Engineer: The target is a nucleotidyltransferase family protein from Pseudomonadota, possibly just one domain, and the binder is a 63-residue minibinder.

Target sequence: MPTHAQLRDIIAADPLRMRCLAHVRALALPDCWVAAGFVRSAVWDHLHRHGRSALPADIDVIWFDRARCDAAVDAEIEARLRRADASLEWSVKNQARMHLHNGDRPYRTAADAMCHWPETATAIGVRLSAEGEIEVAAPLGLDDLFALIVRPTAAFRGRKRQVYLDRLAAKRWSETWPDLRIVQG

Starting binder: MRKLTRSERRSRRDPRMEKKGAEAAAAIQALEDAGDGSEDSEREIDRLQRLLNKYILVLFSSL

Computed backbone of the complex, before any changes:
Amino acid sequence: MPTHAQLRDIIAADPLRMRCLAHVRALALPDCWVAAGFVRSAVWDHLHRHGRSALPADIDVIWFDRARCDAAVDAEIEARLRRADASLEWSVKNQARMHLHNGDRPYRTAADAMCHWPETATAIGVRLSAEGEIEVAAPLGLDDLFALIVRPTAAFRGRKRQVYLDRLAAKRWSETWPDLRIVQG
Amino acid sequence: MRKLTRSERRSRRDPRMEKKGAEAAAAIQALEDAGDGSEDSEREIDRLQRLLNKYILVLFSSL
């Protein structure tokens, strides 16, 4: 069974994550995904047989629209999500504006932006289609995620390598997921 | 387990923090575009990159 199907099955069996995806689908934003720790922790909890997977502290919603790059638009969308579910910490970031803050050239899509995130296992998004199917964006593949490998993306092997290392120290993922294999970069 | 402080969480949502990151990135690009390769230029790029990295760390802290 390919890892994409395995990811879809993991998410589909998680009622809390499915509810988050439904809230985000209702926004009808272009090129919109729930990504990063939302996906990563579900898979790592599954592979560690942790039972029910807790949501991460932040629910990372990304989207891509060059016509609406004002940060205030993201803040308004966050407010809409808080009205739908105030118990969650929603983070909404239009990736069409994020290259400026990351020191990158402009991105072409949300998936292109994900290629420039710190880890291959983080560069993954899911969404719920209008037909109720789970769609996966994994521009760098799912192999590292399902192999429990924490590996920097190419963008974090040069001038940003220290960010990757500092992030590992701050996240302390091995305390929750002891089977992870951490590549120091 | 180290978590973001209250101040760090406020900073990652602060428009001025995002602006400072973008300014550092622009300054690095300008020095690279000038292309003089001097030790002074490379030292300034390194300094600006360290500053930019602090903002990038905060930016990705939610991920």

Where is the site?

Analyst: The binder's second helix lies against the target's Asn102, Trp117, Phe156 and Val163, near Arg159 and Arg167. Its tail reaches target Asp58 and Asp60, and its first helix meets target His101. All structures and binding effects here are computed estimates, untested by experiment.

Engineer: The starting binder is our reference. The first round changes Arg13→Gln, Glu18→Asp and Leu52→Asp in its helices. Arg13 has no steady contact, Glu18 rests against target His101, and Leu52 grazes target His101 and Gly103.

Analyst: This is predicted to weaken binding greatly. Asp18 hydrogen-bonds to His101 and Gln13 brushes target Lys93, but Asp52 loses contact and the pose shifts. Putting a charge in place of leucine may disturb helix packing.

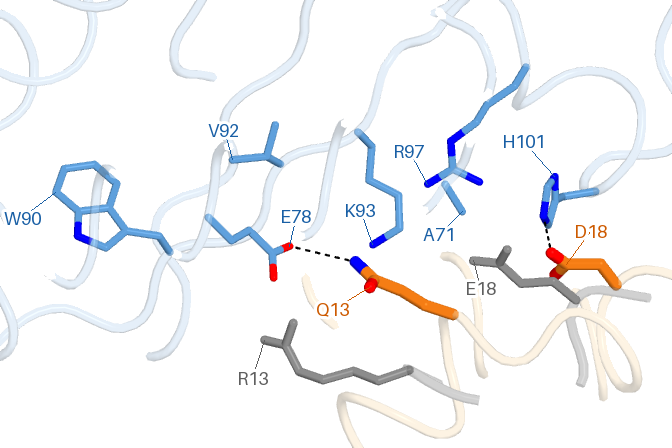
Glu18→Asp and Arg13→Gln near target His101 and Lys93, with old side chains gray, new ones orange and target residues blue. In every panel, a dashed line is a polar contact in that particular model; only those that persist from model to model count as bonds in the text.

Engineer: What about Glu32→His? This first-helix glutamate forms a salt bridge with target Arg159.

Analyst: Binding is predicted to stay about the same, so the reference stands. His32 makes no lasting contact, suggesting the bridge is dispensable.

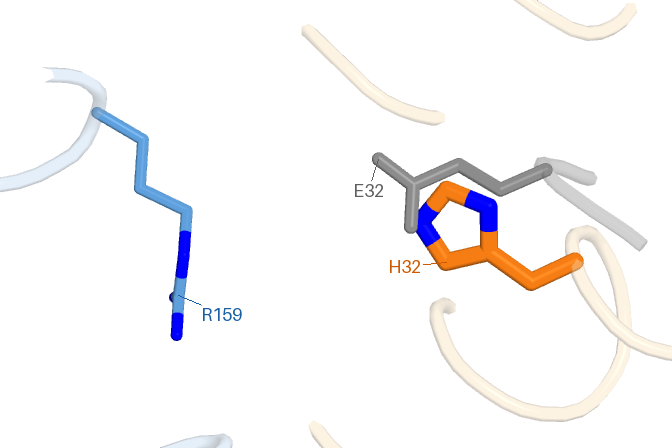
Glu32→His beside target Arg159.

Engineer: And Gly21→Ala with Leu63→Met? First-helix Gly21 has no stable contact. Terminal Leu63 sits against target Ala36, Asp60 and Trp117, with a backbone hydrogen bond to Arg40.

Analyst: The pair is predicted to boost binding and becomes the reference. Ala21 meets target His101. Met63 leaves Asp60 but adds backbone hydrogen bonds to target Arg167 and Lys171. Alanine may steady the helix, or flexible methionine may seat the tail better.

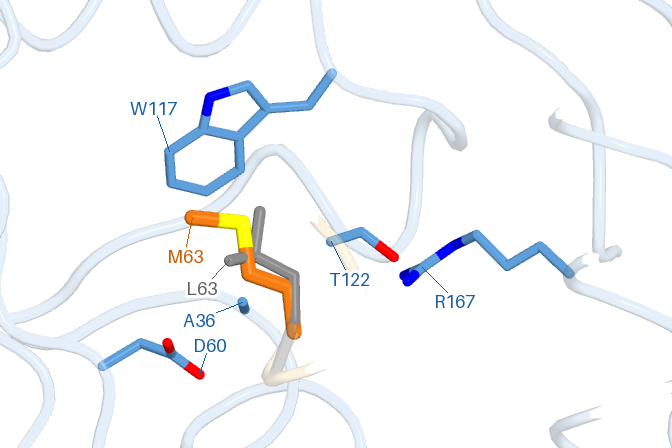
Leu63→Met among target Ala36, Asp60, Trp117 and Arg167.

Engineer: How do Leu59→Val, Phe60→Arg and Ser61→Glu fare at the second helix's end? Leu59 skims target His101, Phe60 nestles among target Asn102, Trp117, Pro118 and Phe156, and Ser61's backbone bonds to target Lys171.

Analyst: This design is predicted to bind far worse. Val59 contacts His101 and Glu61 keeps the backbone bond. Arg60 hydrogen-bonds to Asn102 but loses Phe156, and its charge probably suits this aromatic pocket poorly.

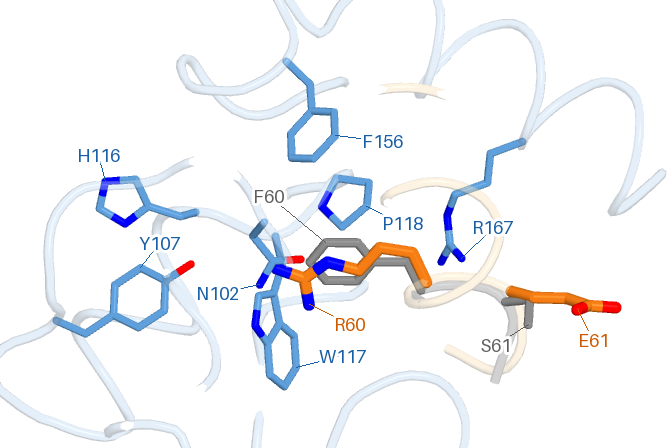
Phe60→Arg and Ser61→Glu near target Trp117, Pro118 and Phe156.

Engineer: Now Arg9→Gln, Asn53→Lys and Ser62→Asn. First-helix Arg9 pairs with target Asp58, second-helix Asn53 hydrogen-bonds to target Arg159's backbone, and tail residue Ser62 bonds to target Asp60.

Analyst: Together they are predicted to diminish binding sharply. Gln9 loses its partner, and Asn62 bonds to Asp58 instead of Asp60. Lys53 keeps its backbone contact, but binder Glu32 and Gln49 lose Arg159. The lost charge pair or altered tail bonding could contribute.

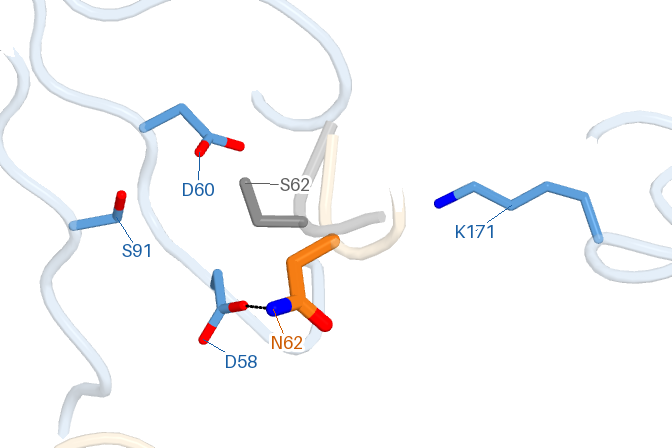
Ser62→Asn near target Asp58 and Asp60.

Engineer: Take Ile56→Met and Leu57→Asp, again with Ser62→Asn. In the second helix, Ile56 contacts target Asn102, Phe156, Lys160 and Val163, while Leu57 covers target Val163, Asp166 and Arg167. Ser62 bonds to target Asp60.

Analyst: The result is predicted to bind much more weakly. Met56 loses Phe156, Asp57 only grazes its neighbors, and Asn62 again switches to Asp58. Aspartate likely covers Val163 poorly and may repel Asp166.

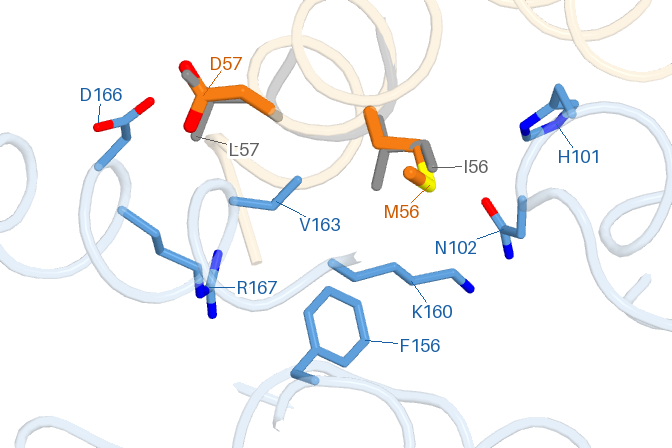
Ile56→Met and Leu57→Asp against target Phe156, Val163 and Asp166.

Engineer: What of Arg9→Asp, Ala25→Pro and Gln49→Asn? Arg9 pairs with target Asp58, first-helix Ala25 brushes target Leu100 and Gly103, and second-helix Gln49 leans on target Arg159.

Analyst: These are predicted to weaken binding substantially. Asp9 loses contact, Pro25 presses on Gly103, and Asn49 retains Arg159. The pose shifts, pulling binder Ala21 off target His101. Charge reversal or a proline-distorted helix could be responsible.

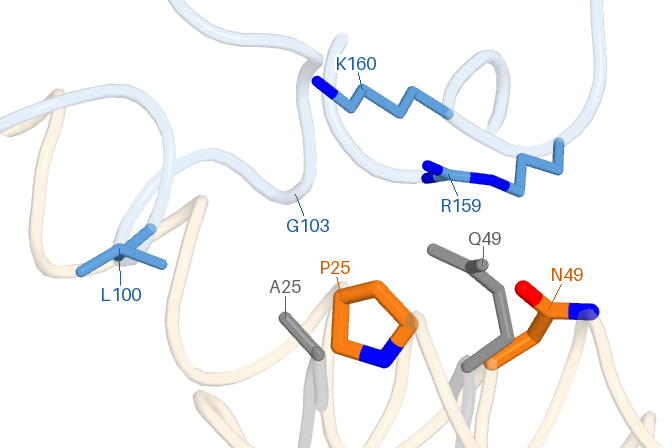
Gln49→Asn and Ala25→Pro near target Arg159, Leu100 and Gly103.

Engineer: And Ala27→Arg, at a first-helix position with no steady target contact?

Analyst: It is predicted to strengthen binding, and we carry it forward. Arg27 makes no steady contact either, but binder Arg6 gains contacts with target Ala57, Asp58 and Glu89. The effect seems indirect, and its mechanism is unclear.

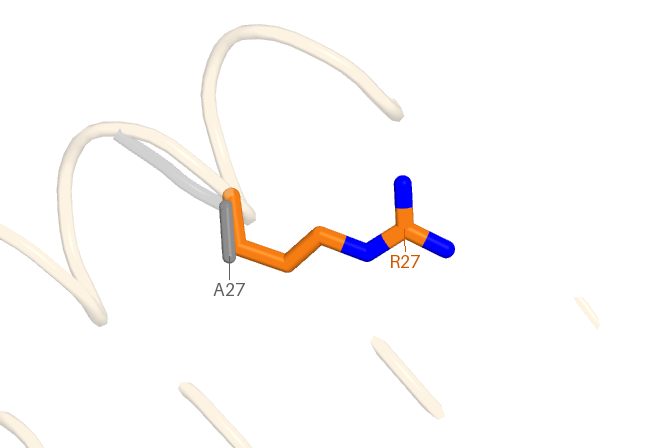
Ala27→Arg, with no target residue close enough to draw.

Engineer: Consider Arg10→His, Ala25→Leu and Asn53→Asp. First-helix Arg10 pairs with target Asp58 and contacts Trp90 and Ser91. Ala25 grazes target Leu100 and Gly103, and Asn53 bonds to target Arg159's backbone.

Analyst: This combination is predicted to bind far more weakly. Asp53 forms a salt bridge with Arg159 and Leu25 meets Gly103, but His10 loses contact. Shorter, mostly neutral histidine probably cannot replace arginine at that acidic patch.

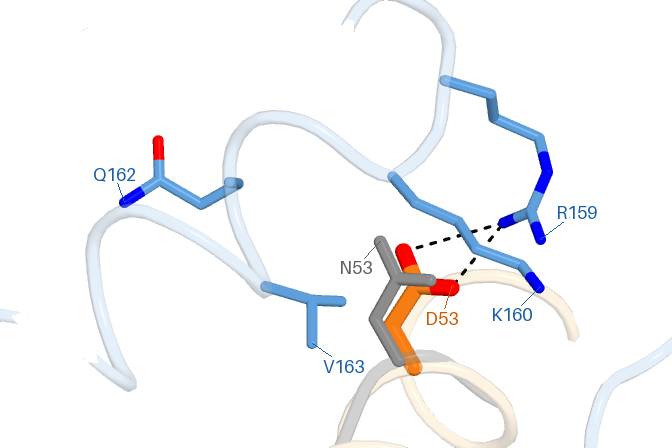
Asn53→Asp beside target Arg159 and Val163.

Engineer: What does Met1→Gln do? That terminal methionine has no consistent target contact.

Analyst: It is predicted to diminish binding. Gln1 just reaches target Lys171, while binder Arg6 loses target Ala57, Asp58 and Glu89. A rearranged N-terminal segment may explain the cost.

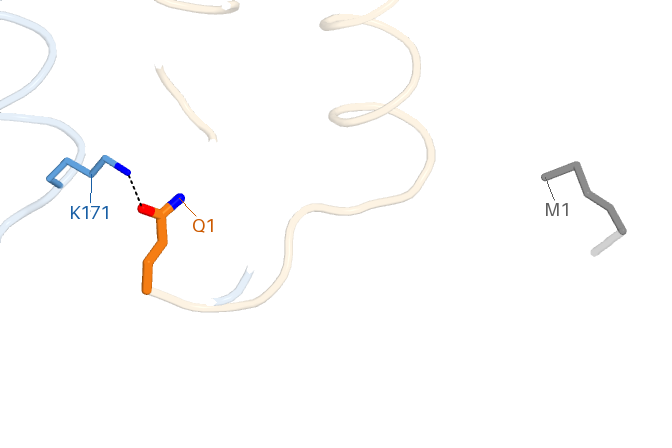
Met1→Gln near target Lys171, with the old binder laid onto the new pose.

Engineer: How about Thr5→Asn, Ser7→His and Ala25→Leu? Loop residue Thr5 brushes target Glu89, first-helix Ser7 hydrogen-bonds to Glu89 and target Trp90's backbone, and Ala25 skims target Leu100 and Gly103.

Analyst: That design is predicted to bind much worse. Leu25 rests on both neighbors, but Asn5 and His7 make no steady contact, and the pose moves. Histidine may be too bulky for serine's close hydrogen bonds.

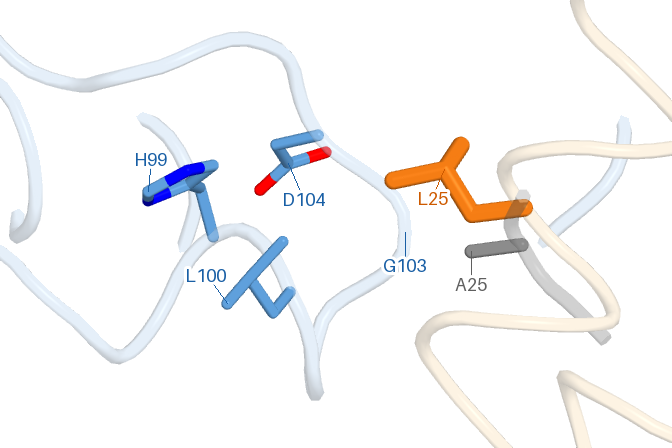
Ala25→Leu beside target Leu100 and Gly103.

Engineer: Then Glu18→Lys with Leu59→Val? Glu18 pairs with target Arg97 and rests on target His101, which Leu59 grazes.

Analyst: They are predicted to weaken binding. Both new residues contact His101, but the Arg97 bridge disappears and binder Ser7 loses its bonds to target Glu89. Lysine plausibly suits this basic neighborhood less well.

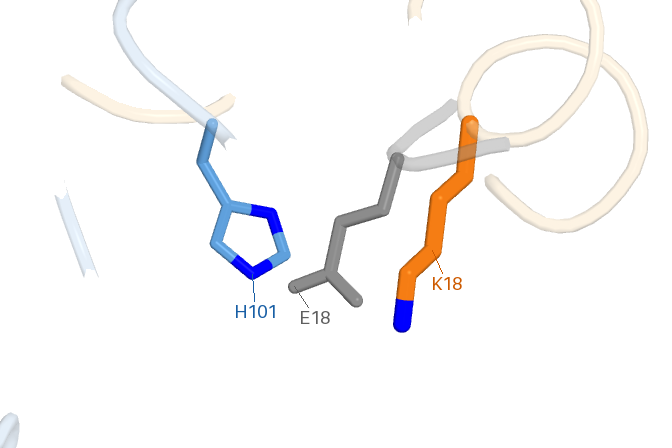
Glu18→Lys near target His101, with the old binder laid onto the new pose.

Engineer: And Thr5→Ser, where threonine lightly touches target Glu89?

Analyst: Predicted binding is essentially unchanged, and the reference stays. Serine makes the same glancing contact, so threonine's methyl group seems unimportant.

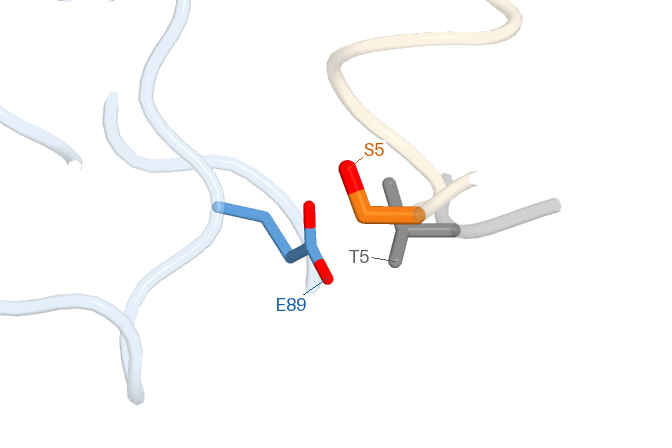
Thr5→Ser beside target Glu89.

Engineer: What about Arg12→Lys, Pro15→Val and Lys19→Pro? None of these first-helix residues holds a target contact.

Analyst: The set is predicted to bind more tightly and becomes the reference. Of the new residues, only Val15 reaches the target, brushing Ala71, while binder Glu8 gains a salt bridge with target Arg82. Relocating the proline may reshape the helix, though no individual change can take credit.

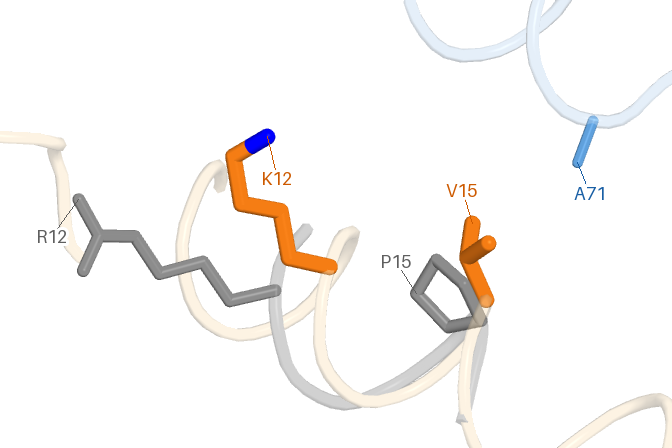
Pro15→Val and Arg12→Lys, with target Ala71.

Engineer: How do Ala22→Met and Leu52→Ala compare? First-helix Ala22 sits on target Leu100, and Leu52 grazes target His101.

Analyst: They are predicted to diminish binding greatly. Met22 keeps Leu100, Ala52 loses contact, and binder Ser7 leaves target Glu89. Methionine may crowd the site, or Leu52's bulk may support the fold, which would also fit the Leu52→Asp round.

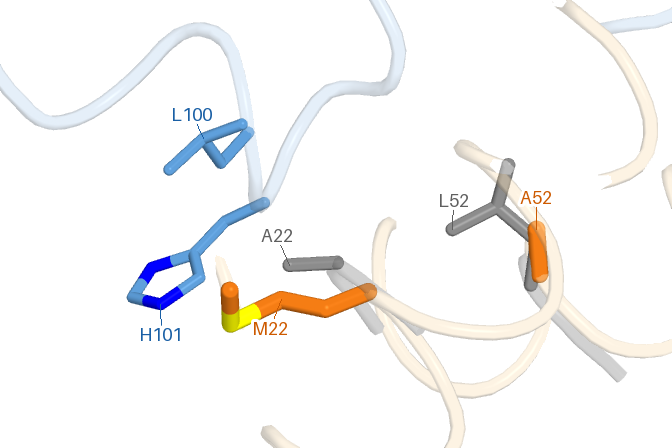
Ala22→Met and Leu52→Ala near target Leu100 and His101.

Engineer: And Leu59→Tyr? The leucine now lies against target His101.

Analyst: It is predicted to bind worse. Tyr59 spreads across target Lys93, Met98, His101 and Asn102 and hydrogen-bonds to Gln95. However, binder Arg6 loses target Ala57 and Arg10 loses target Ser91, so the ring may displace the first helix.

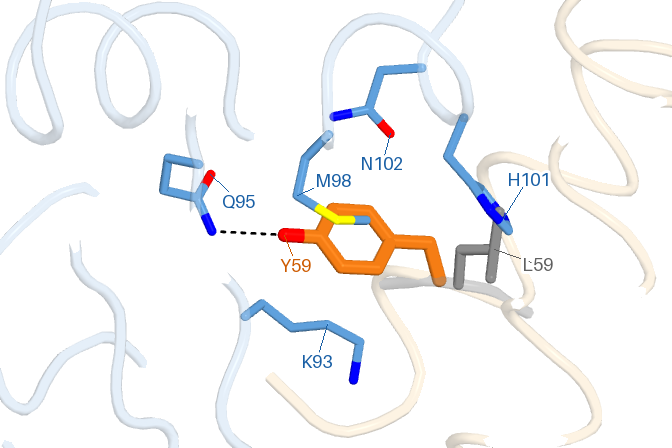
Leu59→Tyr among target Lys93, Gln95, Met98, His101 and Asn102.

Engineer: Which design is best overall?

Analyst: The one carrying Arg12→Lys, Pro15→Val, Lys19→Pro, Gly21→Ala, Ala27→Arg and Leu63→Met. It is predicted to bind far better than the start, with a confidently modeled interface.

Final binder: MRKLTRSERRSKRDVRMEPKAAEAAARIQALEDAGDGSEDSEREIDRLQRLLNKYILVLFSSM

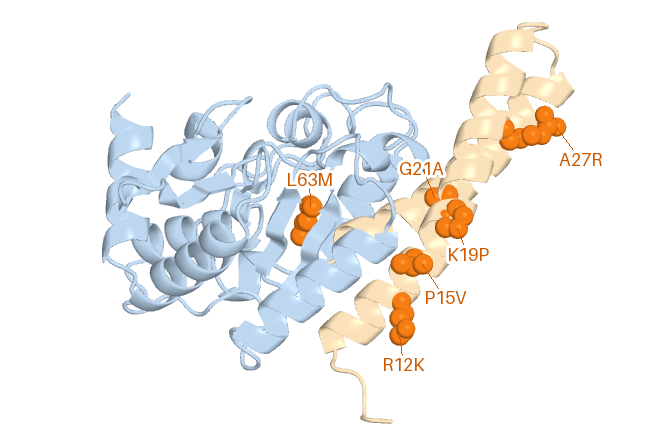
The whole final complex, with the target pale blue, the binder pale orange and changed side chains as orange spheres.

Engineer: So what does this target want from a binder?

Analyst: The predictions favor nonpolar Ile56, Leu57 and Phe60 over the target's Trp117, Phe156 and Val163, with Met63 against its Ala36 and Trp117. Binder Asn53 and Ser62 supply hydrogen bonds to target Arg159's backbone and Asp60.

On the first helix, they favor Arg6 and Arg10 facing target Asp58, small Ser7 at target Glu89, and acidic Glu8 and Glu18 opposite target Arg82 and Arg97. Alanines at binder positions 21, 22 and 25 suit the target surface around Leu100 and His101.

They argue against charges at binder positions 57 and 60, replacing Arg9 or Leu52, and tyrosine at 59, where extra contacts come with weaker predicted binding. Most of these preferences rest on combined changes, so individual contributions remain uncertain.